# Designing a minibinder against a Flavobacteriaceae lactoylglutathione lyase

The starting design was an 89-residue minibinder with two main helices, and modelling could not place it on the target with confidence. The target was lactoylglutathione lyase from Flavobacteriaceae, possibly just one domain of it. All structures and binding effects described here were computed, and none was measured.

Target sequence: MMKKIIILFALVLLMQSYGQENGPNFNFTFDHQSLVVTKLRETGDFYKNVFGFEEIPHPEKKLGFRWFSIYGNSQLHLIKKDIVEFKKDKSIHLCLAIGSLEKFIEHLIKNNIDFYDWPGNKGSVTDRADGVKQIYIQDPEGYWIEINTATHKS

Starting design: QFEITPNMTPQQRQIAKVLERMKRSRKRRRRAARRRARSSRGSRSGRSAEEQAQAQQQQEEADAALERIAEILREQAQQRASSSSSSSQ

Modelled complex:
Amino acid sequence: MMKKIIILFALVLLMQSYGQENGPNFNFTFDHQSLVVTKLRETGDFYKNVFGFEEIPHPEKKLGFRWFSIYGNSQLHLIKKDIVEFKKDKSIHLCLAIGSLEKFIEHLIKNNIDFYDWPGNKGSVTDRADGVKQIYIQDPEGYWIEINTATHKS
Amino acid sequence: QFEITPNMTPQQRQIAKVLERMKRSRKRRRRAARRRARSSRGSRSGRSAEEQAQAQQQQEEADAALERIAEILREQAQQRASSSSSSSQ
Repeated sequence: MMKKIIILFALVLLMQSYGQENGPNFNFTFDHQSLVVTKLRETGDFYKNVFGFEEIPHPEKKLGFRWFSIYGNSQLHLIKKDIVEFKKDKSIHLCLAIGSLEKFIEHLIKNNIDFYDWPGNKGSVTDRADGVKQIYIQDPEGYWIEINTATHKS
Repeated sequence: QFEITPNMTPQQRQIAKVLERMKRSRKRRRRAARRRARSSRGSRSGRSAEEQAQAQQQQEEADAALERIAEILREQAQQRASSSSSSSQ
């Protein structure tokens, strides 16, 4: 009697695991982030010099656009506008993972760029419960960027 | 050791505390990896030699960066102390 109940319970747990693995799969990949900026030259130079993103030509070579390669096929697109009227809330941010956060912090310090933890303490790092470390910086337009040590199995 | 000195700004002191935590965390991971390596004799890991070398290089680079940051903070504090003490011809 008890062995049959234990076996049934184990089978239910196994079926629950199977259900979670059988969801739809469309194989999305990240293509780009787009940002509207009033300071196109300064903001584009920031992404090139602070993050080392390679600038790539806009397909139509239009003025008022600066495009960058981030990693692989992913890109950052900056679009010039005369006025940007939305609040740069820290909860809305681009996030980049890096193998050595310490090397990036060294780079920020050398360039006199302030960084913050999640609560807003300057010069501090947030330690997540899963062991990921993260910091936050702002670009010249005031957009928030998270840099962290996350690794995800792909 | 990331030593806090009297000439550091509040921001520099905060960074030094963070660096000490990161350094201790990396030491713990290194000791755990050495214990695991000793206890897994004859056992094959799921990680290739290339992945192990990459992980070791990343750890060494992070340790070196922590030491360079500590030196930068110390030099900045020393420069402030020197600028208050004299001017030389």

Each design was made from, and compared with, the best one so far, called the template. Substitutions always refer to the binder.

## 1. Leu66Gln

Leu66, in helix 2, had no reliable target contacts because the template's position was uncertain. With glutamine, predicted binding deteriorated. The pose stayed unresolved, so contacts could not explain the loss.

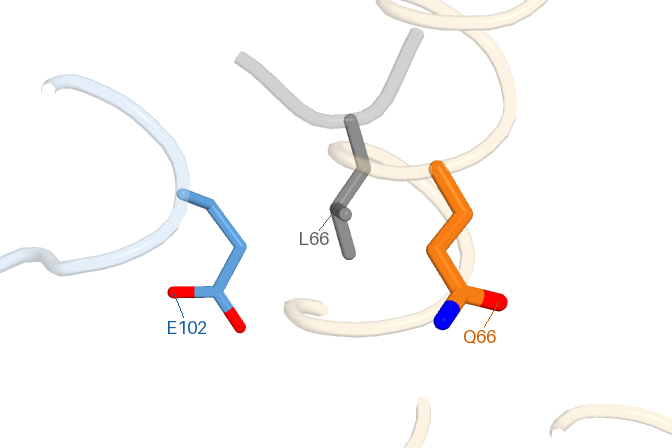
Leu66Gln beside target Glu102, with the old side chain in gray, the new one in orange and target residues in blue. These views use one predicted model apiece and draw its polar contacts as dashes; some don't hold up in repeat predictions, and the text doesn't count them.

## 2. Ile15Val

Ile15, in helix 1, likewise had no established partner. The variant was predicted to lose affinity. Valine removed a little nonpolar surface, but without a dependable pose the cause remained unclear.

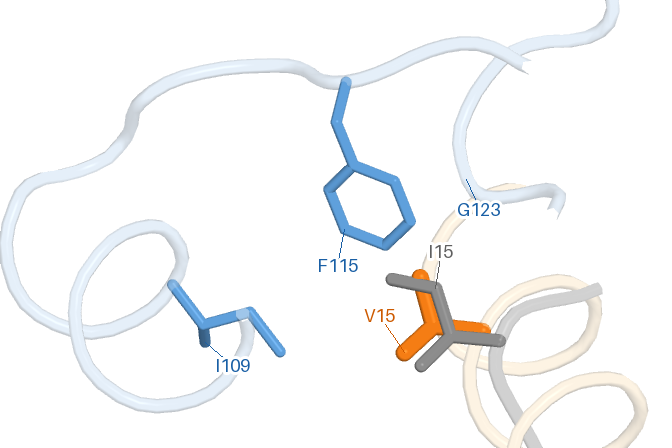
Ile15Val with target Ile109, Phe115 and Gly123.

## 3. Gln14Asn/Met22Asn

Neither helix 1 residue had contacts that could be trusted. Predicted binding after the two asparagine substitutions was weaker. The binder still had no settled position, and their effects could not be separated.

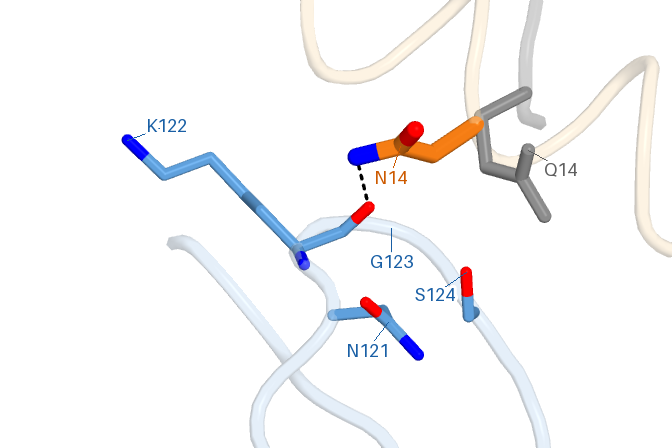
Gln14Asn with target Asn121, Lys122, Gly123 and Ser124.

## 4. Val18Ile

Val18, in helix 1 and with no known partner, was replaced by the larger isoleucine. Computed binding fell below the template's. The placement remained uncertain and offered no explanation.

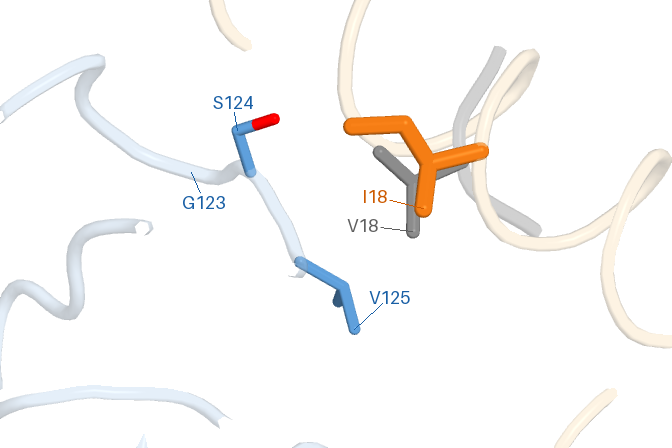
Val18Ile with target Gly123, Ser124 and Val125.

## 5. Met22Leu/Arg26Gln

These substitutions introduced a branched side chain and removed a positive charge at helix 1 positions whose contacts were undefined. The variant was expected to lose affinity. No reliable pose emerged, and neither change could be blamed individually.

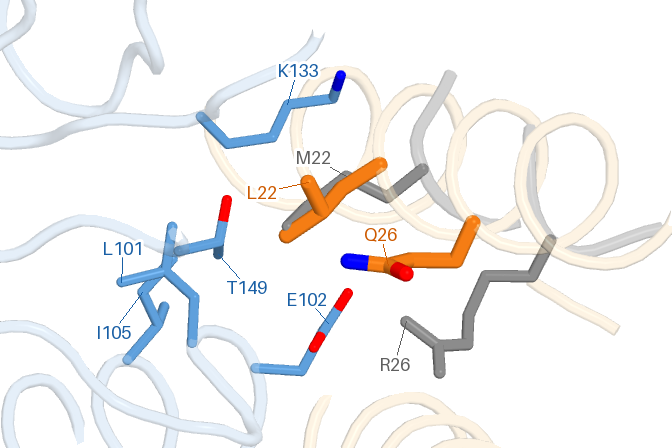
Met22Leu/Arg26Gln with target Leu101, Glu102, Ile105 and Lys133.

## 6. Ser25Asp

Ser25, in helix 1, had no assignable contacts. Predicted binding with aspartate was stronger, and the binder now took a defined position. Asp25 lay against target Lys133 and formed a salt bridge with it. That attraction probably helped fix the pose, outweighing repulsion from the target's nearby Asp127. This design became the template.

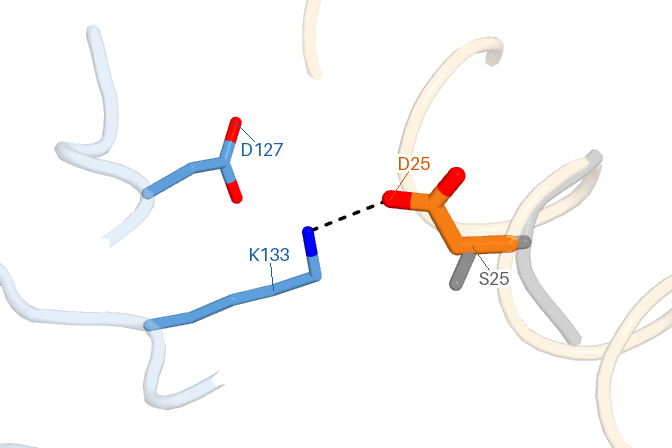
Ser25Asp with target Asp127 and Lys133.

## 7. Ile69Phe

Ile69, in helix 2, rested against Ile105 and Glu106 of the target's helix. With phenylalanine, modelled binding deteriorated sharply and the pose became uncertain again. The rigid ring may have been too bulky to fit between the helices.

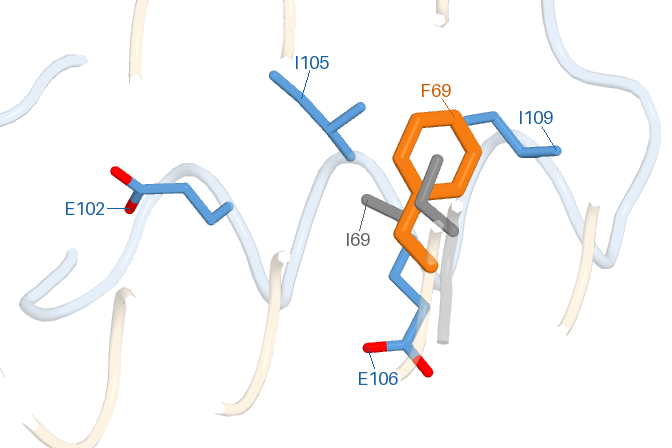
Ile69Phe with target Glu102, Ile105, Glu106 and Ile109.

## 8. Gln11Ala

Gln11, early in helix 1, leaned on Lys122 in a target loop. The alanine variant was predicted to lose much affinity, and it could no longer be placed reliably. Glutamine's reach probably helped secure this end of the helix.

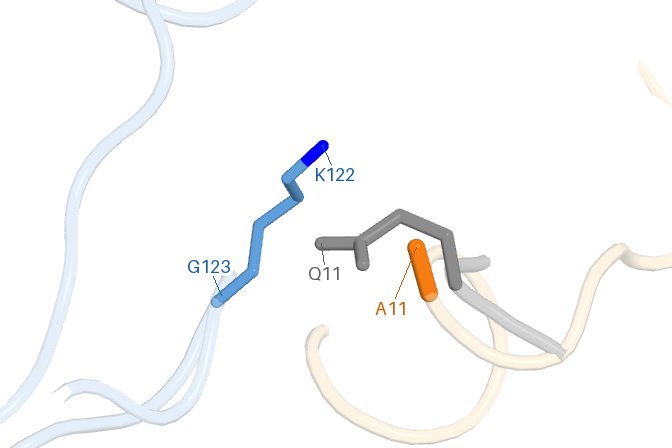
Gln11Ala with target Lys122 and Gly123.

## 9. Val18Ser

In the current template, Val18 touched Val125 in the same target loop. Predicted binding after the change to serine was far stronger. Ser18 made a hydrogen bond to the backbone of target Gly123. Binder Gln11 gained a hydrogen bond to target Asp114, and binder Gln14 settled against target Gly123 and Ser124, although binder Met22 left target Lys133.

A small polar side chain probably let the helix sit closer to the loop while satisfying its backbone. That reading also fitted the earlier setback with isoleucine. This design, carrying Asp25 and Ser18, became the template.

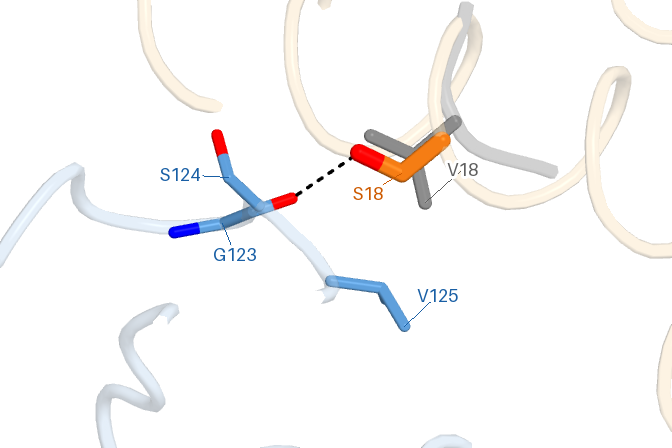
Val18Ser with target Gly123, Ser124 and Val125.

## 10. Gln11Gly/Ile15Ala

Gln11 hydrogen-bonded to target Asp114 and touched Lys122, while Ile15 lay against target Phe115 and Gly123. With both truncated, computed binding deteriorated severely, and the defined pose was lost. Removing the polar and nonpolar contacts probably mattered, and glycine may have loosened the helix, but their shares were unknown.

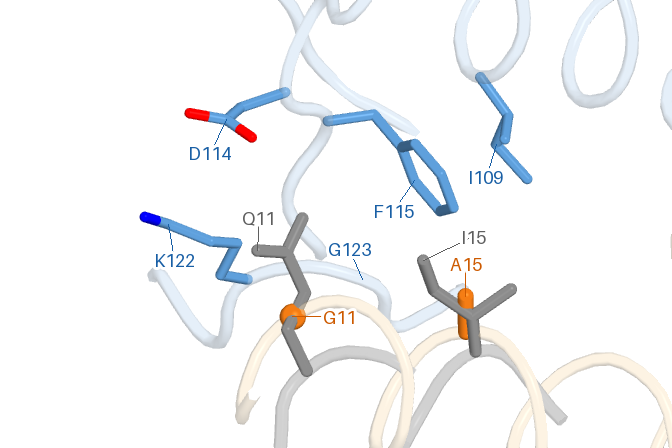
Gln11Gly/Ile15Ala with target Ile109, Asp114, Phe115, Lys122 and Gly123.

## 11. Gln11Ala

This substitution returned on the Ser18 template, where Gln11 reached both Asp114 and Lys122 of the target. The variant was predicted to lose affinity. Ala11 still touched Lys122 but could not hydrogen-bond to Asp114, which probably accounted for the loss. It was milder than in design 8, perhaps because Ser18 now helped hold the helix in place.

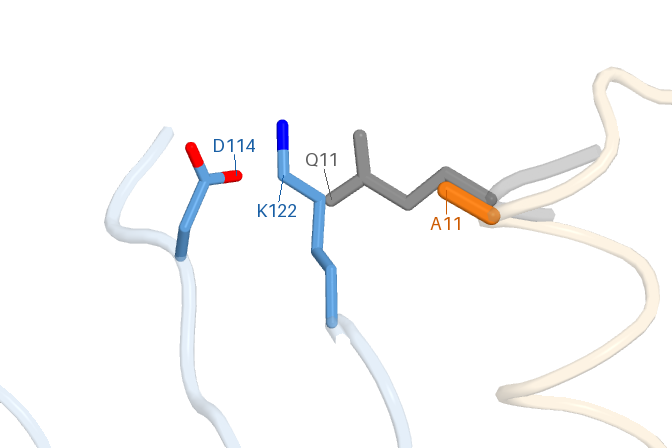
Gln11Ala with target Asp114 and Lys122.

## 12. Ala62Tyr

Ala62, in helix 2, touched target Glu102 and hydrogen-bonded through its backbone to target Ser100. Modelled binding with tyrosine was weaker. Tyr62 contacted both residues and hydrogen-bonded to the backbone of target Gly99, while binder Arg21 gained a hydrogen bond to the backbone of target Val125. However, the bond to Ser100 disappeared, binder Gln58 left target Gly99, and binder Ile69 left target Ile109. The large ring probably displaced helix 2, costing more than the new bonds returned.

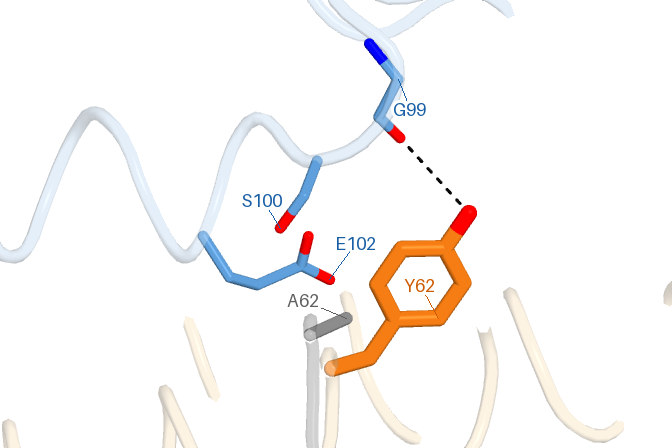
Ala62Tyr with target Gly99, Ser100 and Glu102.

## 13. Arg68Ile

Arg68, in helix 2, lay against target Glu106 and formed a salt bridge with it, but was also close to the positive Lys110. With isoleucine, predicted binding held about steady. Ile68 still touched Glu106, and binder Ala65 and Ile72 gained contacts with target Glu106 and Ile109, respectively. Better packing and relief from repulsion may have offset the lost salt bridge. The template kept Arg68.

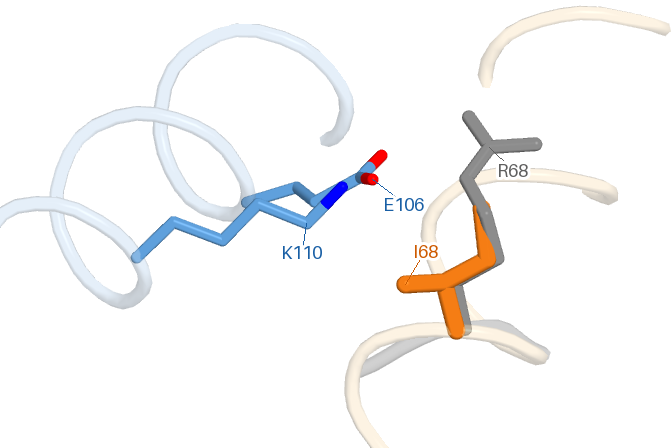
Arg68Ile with target Glu106 and Lys110.

## 14. Gln58Asp/Glu61Asp

In helix 2, Gln58 touched target Gly99, while Glu61 only grazed target Ser100 and Lys103. The double variant was predicted to gain affinity. Asp58 kept the Gly99 contact, and Asp61 settled against Lys103 in a salt bridge. The shorter acid may have placed its charge better, although neither substitution was tested alone. Both joined Ser18 and Asp25 in the template.

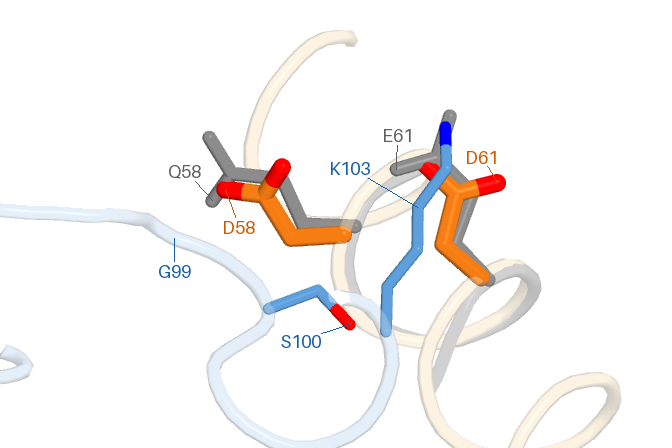
Gln58Asp/Glu61Asp with target Gly99, Ser100 and Lys103.

## 15. Ala65Val

Ala65, in helix 2, nestled among target Glu102, Lys103 and Glu106. Computed binding with valine was much weaker. Val65 kept those neighbours, but binder Arg26 lost its hydrogen bond to the backbone of target Gly99. Binder Asp58 and Asp61 also lost their packing against target Gly99 and Lys103, respectively. The extra methyl groups probably wedged a tight interface open.

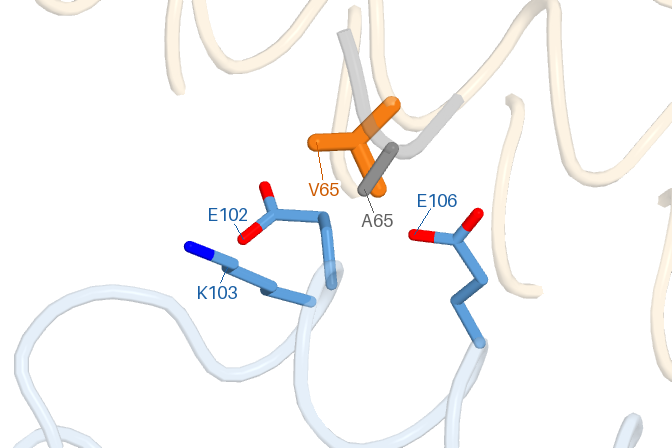
Ala65Val with target Glu102, Lys103 and Glu106.

## 16. Met22His

Met22, in helix 1, lay against target Leu101 and Glu102. With histidine, predicted binding deteriorated greatly. His22 hydrogen-bonded to Glu102 and touched target Lys133, but gave up Leu101. Binder Gln14 traded its Gly123 contact and Ser124 hydrogen bond for a bond to the backbone of target Lys122, and binder Ile15 left target Phe115. New contacts from binder Ser18 to target Ser124 and binder Ile72 to target Glu106 did not compensate.

Methionine's flexible, nonpolar chain probably fitted where a rigid polar ring shifted the helix. The earlier asparagine and leucine designs were consistent with this, though each contained a second substitution.

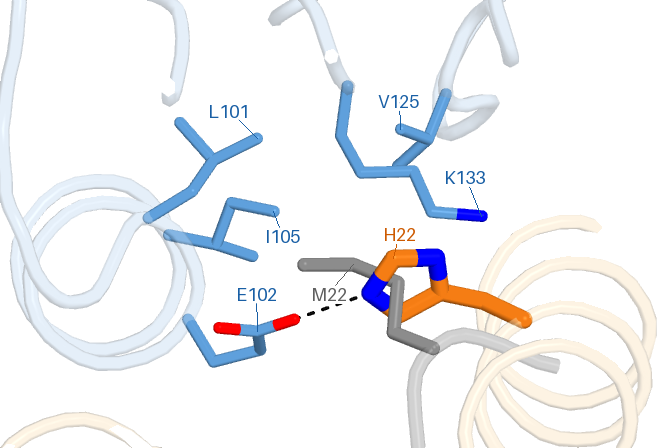
Met22His with target Leu101, Glu102, Ile105, Val125 and Lys133.

## 17. Ser82Arg

Ser82, near the end of helix 2, made no lasting contact with the target. The variant was expected to keep roughly the template's affinity. Arg82 found no steady partner either, probably because it lay outside the interface, and it was not retained.

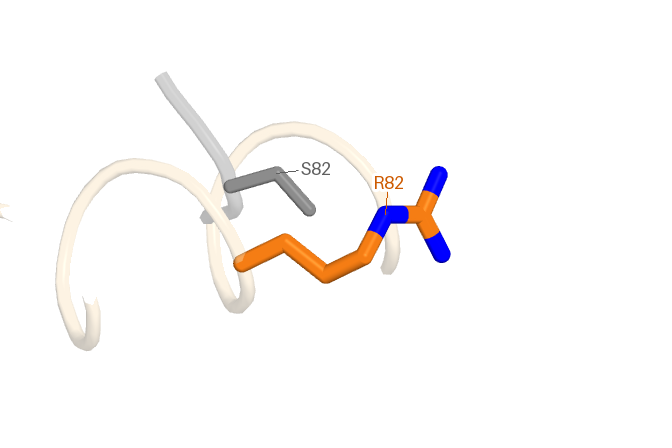
Ser82Arg, with no target residue close enough to be drawn.

## The best design and what the target favored

Design 14, carrying Val18Ser/Ser25Asp/Gln58Asp/Glu61Asp, was the best overall. It had a confidently modelled interface and was predicted to bind far better than the starting design.

Final design: QFEITPNMTPQQRQIAKSLERMKRDRKRRRRAARRRARSSRGSRSGRSAEEQAQAQQDQEDADAALERIAEILREQAQQRASSSSSSSQ

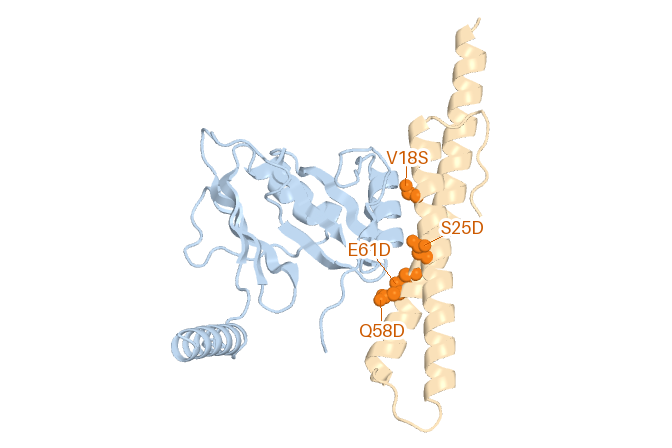
The final complex, with the target in pale blue, the binder in pale orange and side chains that differ from the start as orange spheres.

On helix 1, the predictions favored polar groups facing the target's loops: Gln11 reaching Asp114, Gln14 bonding to Ser124, and a small hydroxyl at position 18 for the Gly123 backbone. Nonpolar side chains supplied the packing, with binder Ile15 against target Phe115, Leu19 against target Ile105, and the flexible Met22 against target Leu101. Complementary charges paired binder Asp25, Arg21 and Arg26 with target Lys133, Asp127 and Glu102, respectively, although only Asp25 was tested alone.

On helix 2, the predictions favored alanine at positions 62 and 65, close against the target's helix, and aliphatic side chains at 66 and 69, facing target Glu102 and Ile109. Aspartates at 58 and 61 were favored as a pair, the latter meeting target Lys103. Positions 68 and 82 tolerated the substitutions tried.

The changes to avoid, by these predictions, were added bulk at 18, 62, 65 or 69, shortening at 11 or 15, and polar replacements at 22 or 66. A new hydrogen bond did not pay when it came with the loss of packing elsewhere along the helices.